# Fitting a nanobody to a tRNA methyltransferase

How do you cover a patch of hydrocarbon that has charges all around it? Nonpolar side chains favor burial, while charged ones give up water only at a cost. That is the problem at this site on the tRNA (guanine-N(7)-)-methyltransferase from Methylacidiphilum. Every structure and binding verdict here comes from computation, not experiment.

Our target: MGEGGCDSLERVGNIPPLDYWIFSTPHAEGPMDLSSIFGANGSLILDLGAGEGSFIIDYAIKNPQACLFAIEKKISRVRKIASKARRLNLKNLRVIHCCWEQFLLRHCMPSSIDEIHILFPDPWPKRRHHKRRSIKAPVVQAIADVLKPNGICRLLTDNREYFVWSEKLFHLSGYFEEKPLALPSEYPESLFQKRFKERGILCYQALWIKKTAL

Our starting nanobody: EVQLVESGGGLVQPGGSLRLSCAASGFTISNYFMAWFRQAPGKEREGVSGINIYLGDTYYADSVKGRFTISSDNAKNTVYLQMNSLRPEDTAVYYCARGRMLTGVWREPEYYDYWGKGTLVTVSS

Predicted starting complex, target first:
Amino acid sequence: MGEGGCDSLERVGNIPPLDYWIFSTPHAEGPMDLSSIFGANGSLILDLGAGEGSFIIDYAIKNPQACLFAIEKKISRVRKIASKARRLNLKNLRVIHCCWEQFLLRHCMPSSIDEIHILFPDPWPKRRHHKRRSIKAPVVQAIADVLKPNGICRLLTDNREYFVWSEKLFHLSGYFEEKPLALPSEYPESLFQKRFKERGILCYQALWIKKTAL
Amino acid sequence: EVQLVESGGGLVQPGGSLRLSCAASGFTISNYFMAWFRQAPGKEREGVSGINIYLGDTYYADSVKGRFTISSDNAKNTVYLQMNSLRPEDTAVYYCARGRMLTGVWREPEYYDYWGKGTLVTVSS
Repeated sequence: MGEGGCDSLERVGNIPPLDYWIFSTPHAEGPMDLSSIFGANGSLILDLGAGEGSFIIDYAIKNPQACLFAIEKKISRVRKIASKARRLNLKNLRVIHCCWEQFLLRHCMPSSIDEIHILFPDPWPKRRHHKRRSIKAPVVQAIADVLKPNGICRLLTDNREYFVWSEKLFHLSGYFEEKPLALPSEYPESLFQKRFKERGILCYQALWIKKTAL
Repeated sequence: EVQLVESGGGLVQPGGSLRLSCAASGFTISNYFMAWFRQAPGKEREGVSGINIYLGDTYYADSVKGRFTISSDNAKNTVYLQMNSLRPEDTAVYYCARGRMLTGVWREPEYYDYWGKGTLVTVSS
């Protein structure tokens, strides 16, 4: 009996094709049933604008019982995340090819999400471009609506002005309490976060907890 | 103070048309999901049409598709419901409602935090 025969077949034959990790949103109206995709009762975690997936891949490895979704609009980034997930056989992660604002508003169930992460969102620093910013009052309301009671939203950015602007919006919404941030954090560092730390660039982090009903 | 004021109801013959208006004050309609509901005597309140101005999306109950059109005038902070080819079963009190931004739950009255007083539409010979 060959040493690699049975072992090799089991390791190779159980890896799904790349399309296992990639979802497109349906044209049909109504939310996606995200919990049904995994068939499990784990925490539902979204990485909004996942980039190349450095954070969400590490988070999926560290939390095999969680159900994680990377939301990314650029197909090249979607493919990179999916390729990494396939190489690692990470069955608790999926990538959704979608603009994340549209995903929240069109496709999320209310009170269904445990954690939302918004890492290094585009700051659009020119005043004429501020309308392009993703963190706006309607989006903050949507975040509050999709989160379970005591669910969290985490923002991380290197742009101080956008951070202050975002804190105002979350505060004014009335749906959130800010949780003190413990250091060191148990959250994996993203690639941008590591590079900024190496360069001595300050990053700003907020953690908001969805208030319980009443 | 948040206010939603409906107008444009009345008596109309089958096959006729009406245009309902919902003038909103105390908030900006483009920051919310706006909808029309109706309630006939002895029946449950039902979603008729909705609009998410932020996304540019419109929604219709199957019973009104192709006959009713929802629209908005953001400068006037007003939502409209154009009702064509009216039928006796369209007879109801029509309510304007302000809801949460999530579009997938637009038919569910519990996701609306403010309601107008309604305007009566009667379709009869």

Numbering is sequential along each chain, without an antibody scheme. On the target, helices supply nonpolar Leu105, Pro138, Val139, Ala142 and Val146, alongside Glu101, Arg106, Gln141 and Asp145. Loops add Glu29, Pro110, Lys136 and Tyr175. Every replacement is in the binder, and each candidate is built from and compared with the running best, initially the starting nanobody.

## Y54V/M101F

We begin with Y54V/M101F, which is predicted to be strongly deleterious. Originally, Tyr54 in CDR2 lies against the target's Leu105, Lys136, Pro138 and Val139, while Met101 in CDR3 shares Leu105 and Pro138. The candidate has no reliable pose. Valine may be too short or phenylalanine too rigid, but we cannot separate the two.

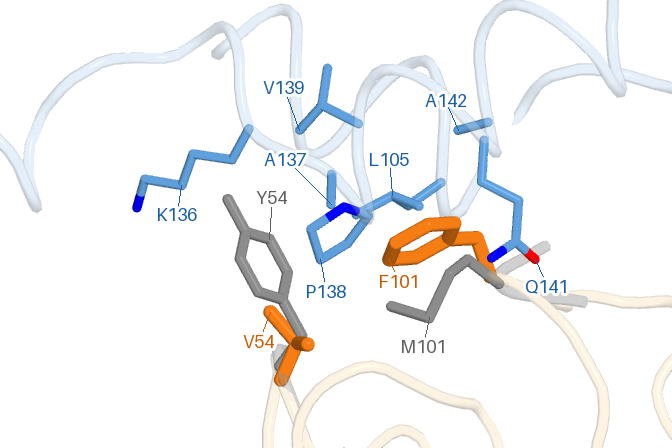
Y54V/M101F overlaid on the earlier pose near Leu105 and Pro138, with old side chains gray, new ones orange and target residues blue. Each close-up shows one of several predicted models, with close polar atoms joined by dashes; the text follows the consensus of the predictions, so the two can differ.

## N31D/Y54T

With N31D/Y54T, computed binding drops sharply. Asn31 in CDR1 only grazes the target's Pro138 and Gln141, and aspartate adds a charge there. Threonine keeps a hydroxyl at position 54 but lacks the ring's reach. No dependable pose emerges, and either replacement could be responsible.

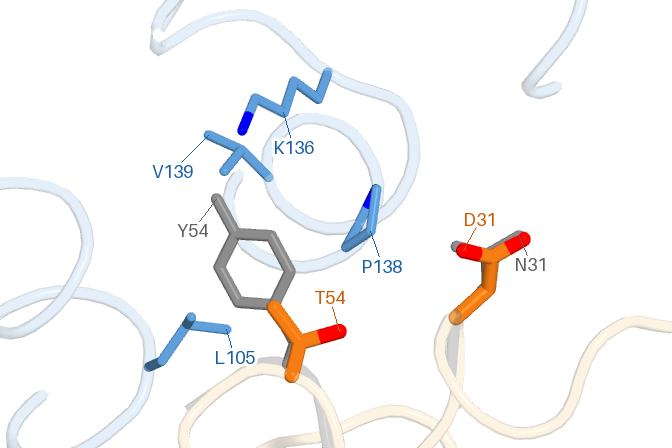
N31D/Y54T on the earlier pose, with the target's Leu105, Lys136, Pro138 and Val139.

## Y54W

Y54W, on its own, is expected to be a much weaker binder. Tryptophan is aromatic too, yet the model cannot place this candidate with confidence. Perhaps the space between the target's Leu105 and Pro138 suits tyrosine's particular size and shape.

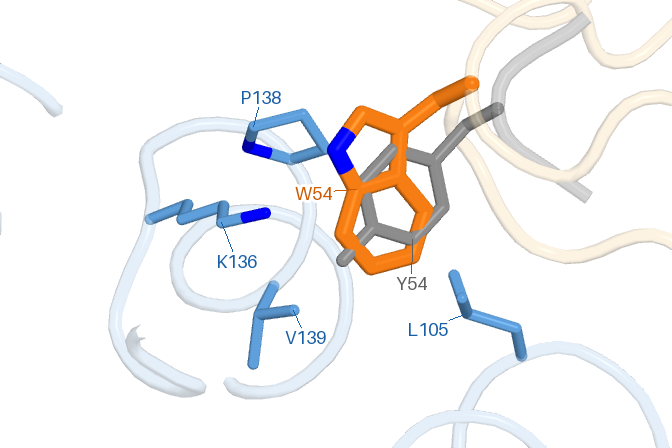
Y54W beside the target's Leu105, Lys136, Pro138 and Val139.

## Y32F

Y32F is predicted to be neutral. In CDR1, Tyr32 just brushes the target's Gln141, and phenylalanine rests against it. The binder's Met101 gains packing on Gln141 and Ala142 and moves its backbone hydrogen bond from Gln141 to Asp145, while its Leu102 leaves Ala142. The hydroxyl seems dispensable in this setting, but the running best stays unchanged.

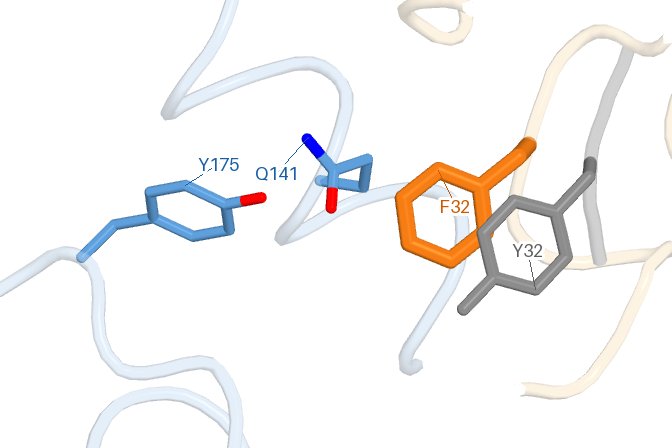
Y32F with the target's Gln141 and Tyr175.

## V105T

After V105T, computed binding is essentially unchanged. This CDR3 position touches the target's Pro110 with either side chain, and the binder's Leu102 picks up the target's Leu105. Threonine has nearly valine's shape, which probably explains the tolerance. We keep valine.

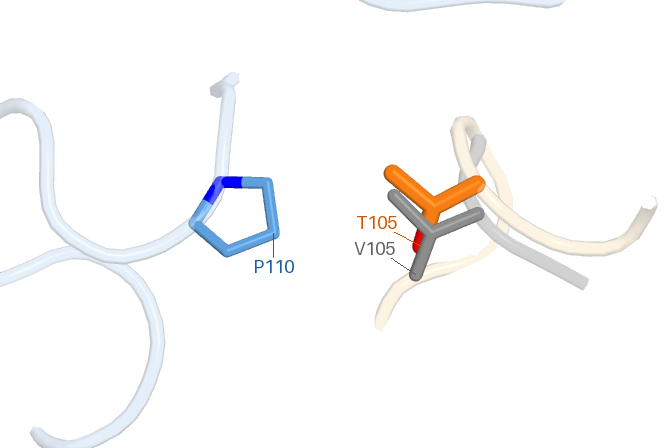
V105T next to the target's Pro110.

## Y32L/R100Y

Y32L/R100Y comes out far behind in the prediction. Arg100 in CDR3 starts with a salt bridge to the target's Asp145 and a hydrogen bond to Tyr175. Tyrosine cannot make that salt bridge, and leucine removes the ring at position 32. With no trustworthy pose, we cannot tell which change matters.

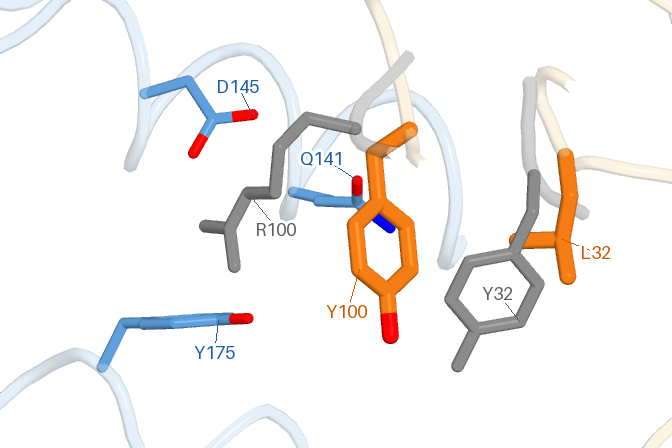
Y32L/R100Y superimposed on the earlier pose near the target's Gln141, Asp145 and Tyr175.

## M101A/Y111K

The pair M101A/Y111K is predicted to destabilize the complex severely. Alanine removes most of the side chain that covers the target's Leu105 and Pro138. Lysine puts a charge where Tyr111, also in CDR3, leans on the target's Pro110. Lost nonpolar contact is a plausible cause, though the new pose is too uncertain to confirm it.

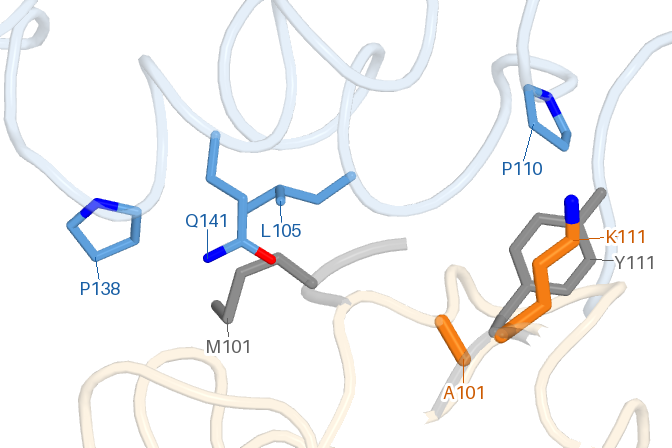
M101A/Y111K on the earlier pose, with the target's Leu105, Pro110, Pro138 and Gln141.

## R100F

R100F is predicted to be strongly beneficial. Arginine's salt bridge to the target's Asp145 and hydrogen bond to Tyr175 disappear, and phenylalanine lies against Pro110 and Asp145. The binder's Tyr32 gains a hydrogen bond to Gln141. Its Met101 loses a backbone hydrogen bond to Gln141 but packs there and takes over Ala142 from Leu102.

Why might giving up a salt bridge help? Charge pairs must compete with water, whereas a phenyl ring can stack on proline with little desolvation cost. The shifts around it may contribute too. This candidate becomes the running best.

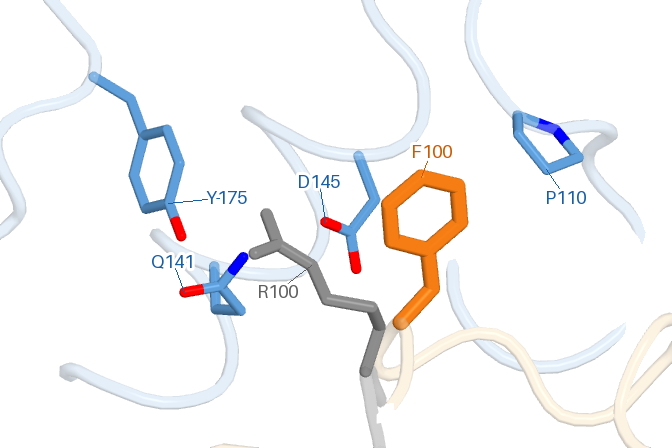
R100F among the target's Pro110, Gln141, Asp145 and Tyr175.

## N31F/Y54M

Computed binding falls steeply with N31F/Y54M. In the running best, Asn31 sits against the target's Ala137 and Pro138, and Tyr54 adds hydrogen bonds with Glu101 and Lys136 to its packing. Methionine has no hydroxyl for those bonds, and phenylalanine may crowd position 31. No convincing pose remains to distinguish these explanations.

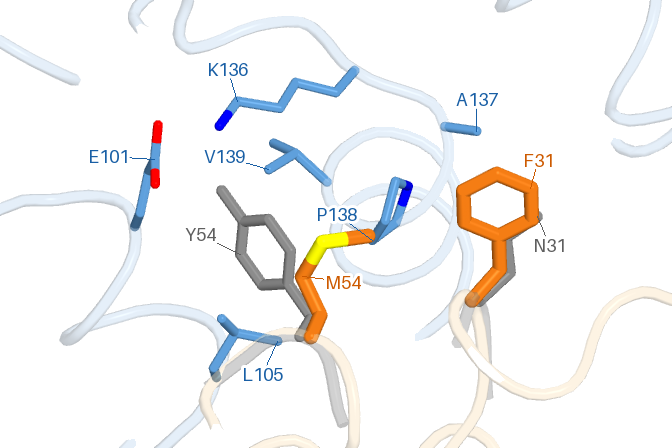
N31F/Y54M laid over the earlier pose near the target's Glu101, Lys136, Ala137 and Pro138.

## Y54I/L102Y

Y54I/L102Y is expected to bind far more weakly. Isoleucine lacks both the ring and the hydroxyl of Tyr54. In CDR3, Leu102 nestles against the target's Pro110, Asp145 and Val146, where tyrosine might be too bulky. The pose is unresolved, and since every candidate lacking Tyr54 has fared badly, we learn little about position 102.

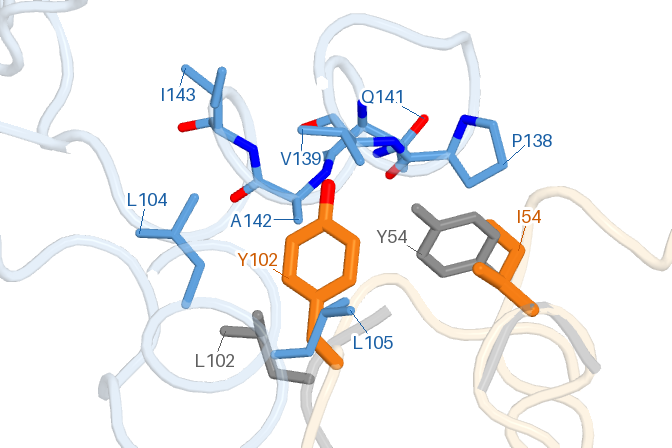
Y54I/L102Y on the earlier pose, with the target's Leu105, Pro138, Val139 and Ala142.

## F100R/M101L

F100R/M101L comes out plainly behind in the prediction. Arginine recovers the salt bridge to the target's Asp145 but loses the ring's contact with Pro110. Leucine keeps Leu105 and Pro138, without methionine's contacts to Gln141, Ala142 and Asp145. The binder's Tyr32 also lets go of Gln141, and its Tyr54 of Val139. Undoing R100F could explain the decline, so leucine's own effect remains open.

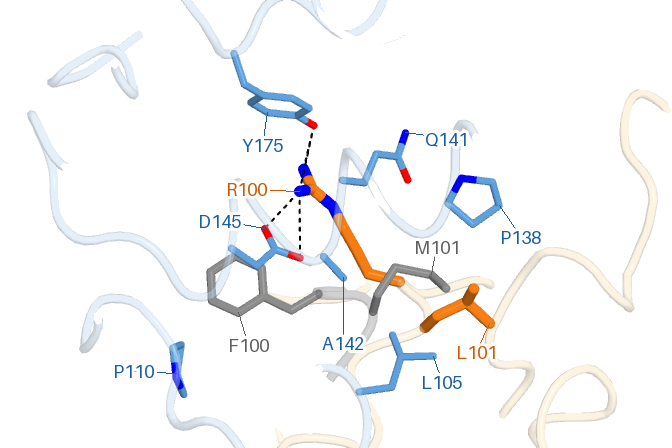
F100R/M101L near the target's Leu105, Pro110, Pro138 and Asp145.

## Y59W/Y111S

Y59W/Y111S is predicted to stabilize the complex, by a clear margin. In CDR2, Tyr59 hydrogen-bonds to the target's Glu29, whereas tryptophan only skims Glu29 and Arg106. Serine gives up Tyr111's hold on Pro110 and finds no lasting partner. The binder's Tyr54 also loses its hydrogen bond to Lys136, and its Val105 loses the target's Met109. These losses do not explain the gain, and neither replacement can claim it alone. We carry both into the running best.

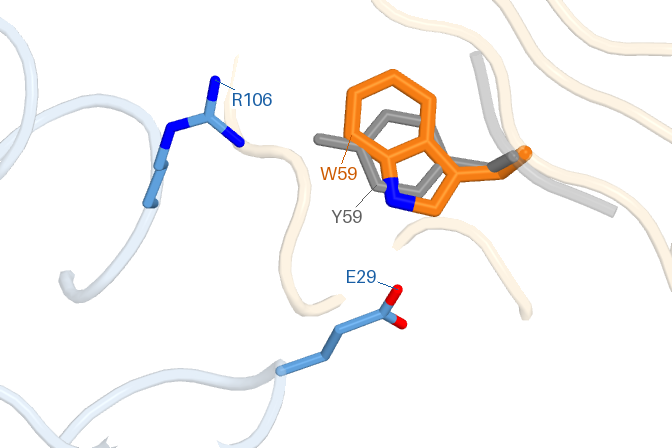
Y59W beside the target's Glu29 and Arg106.

## F100L

For F100L, computed binding goes down dramatically. Leucine replaces the ring lying on the target's Pro110 and Asp145, and the candidate has no well-defined pose. Being hydrophobic is apparently not enough here: phenylalanine's flat face and longer reach probably matter.

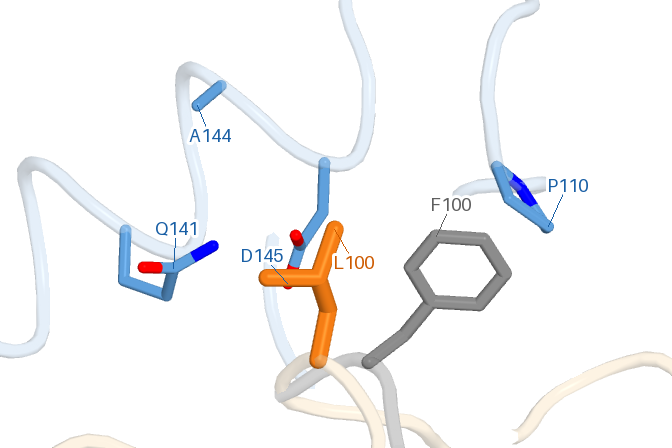
F100L overlaid on the earlier pose near the target's Pro110 and Asp145.

## N31D/F100R

N31D/F100R is predicted to be highly deleterious. Aspartate brings a charge to Asn31's place against the target's Ala137 and Pro138, while arginine removes the ring from Pro110. The model finds no credible pose. That fits a preference for Phe100, although aspartate may add its own penalty.

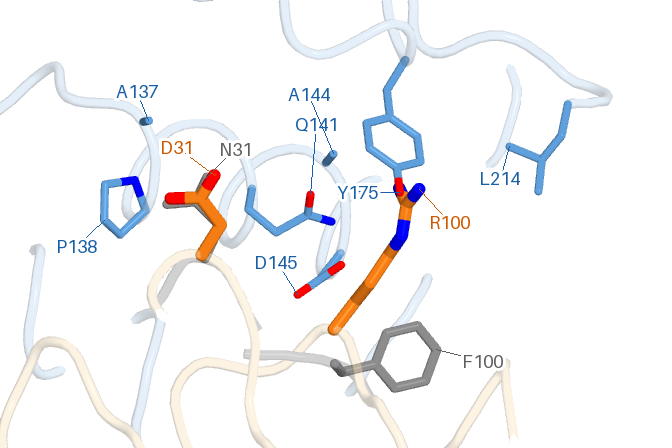
N31D/F100R on the earlier pose, with the target's Ala137, Pro138, Asp145 and Tyr175.

## W59Y/G104S

W59Y/G104S lands far behind in the prediction. Tyrosine regains its hydrogen bond to the target's Glu29. In CDR3, Gly104 lightly touches the target's Gly30, Pro31, Leu105 and Arg106; serine presses on Pro31 and hydrogen-bonds to the backbone of Cys108. The binder's Leu102 also regains Ala142. These added contacts do not account for the result. Serine might strain a loop that needs glycine, but we have lost Trp59 as well.

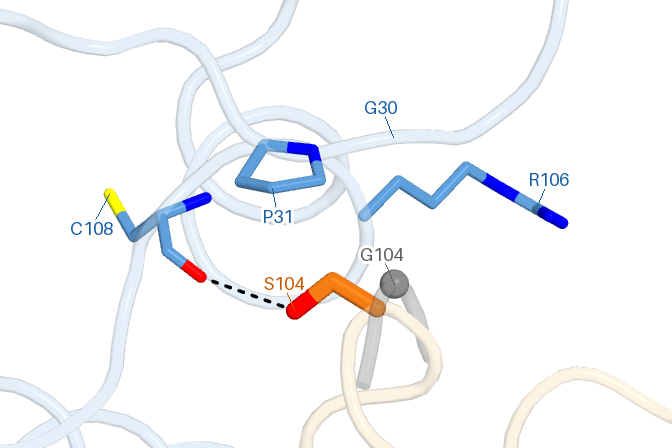
G104S among the target's Gly30, Pro31, Arg106 and Cys108.

## R107S

R107S is expected to be a far weaker binder. Arg107 in CDR3 forms a salt bridge with the target's Glu29, and serine has neither the charge nor the length to replace it. No reliable pose is found. Because this replacement stands alone, it suggests that the charge pair helps anchor the loop.

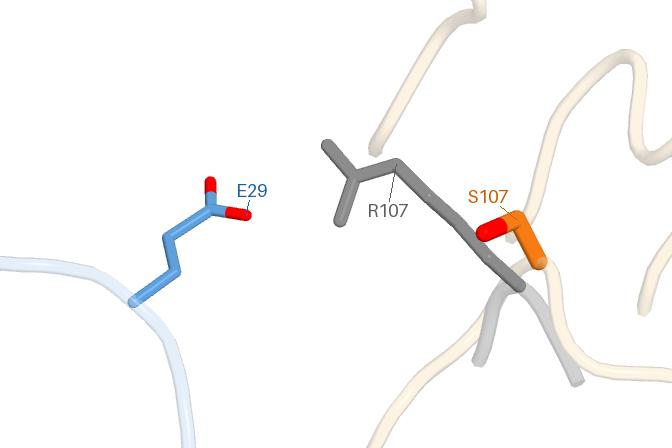
R107S superimposed on the earlier pose beside the target's Glu29.

## What this target wants

The best design overall carries Y59W/R100F/Y111S. It comes out far ahead of the start in the prediction, with a confidently modelled interface.

Its sequence: EVQLVESGGGLVQPGGSLRLSCAASGFTISNYFMAWFRQAPGKEREGVSGINIYLGDTWYADSVKGRFTISSDNAKNTVYLQMNSLRPEDTAVYYCARGFMLTGVWREPESYDYWGKGTLVTVSS

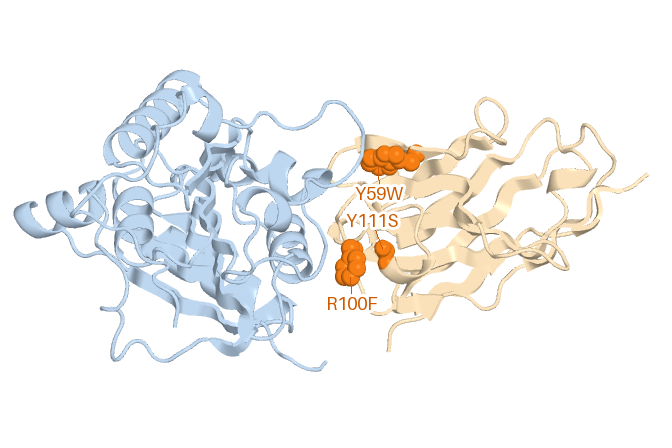
The whole final complex, with the target pale blue, the binder pale orange and side chains that differ from the start as orange spheres.

The predictions favor a nonpolar center with selected polar anchors. The firmest evidence comes from single replacements. Binder position 54 prefers tyrosine, with its ring over the target's Leu105, Pro138 and Val139 and its hydroxyl toward Glu101. Position 100 prefers phenylalanine against Pro110, and position 107 a long, positive side chain for Glu29.

Around them, the modelled interface uses the binder's nonpolar Met101 and Leu102 along the target's Pro138 to Val146 stretch, Thr103 for hydrogen bonds to the backbone of Leu105, and Asp57 for a salt bridge to Arg106. None of these is tested alone. Trp59 and Ser111 are supported as a pair, while binder positions 32 and 105 tolerate close analogues in the starting design.

The predictions argue against replacing Tyr54, putting leucine or arginine at position 100, or shortening Arg107 to serine, and less directly against disturbing Asn31 or Gly104. They also favor judging each salt bridge in its setting: one here is predicted to be worth keeping, and another worth trading for a ring.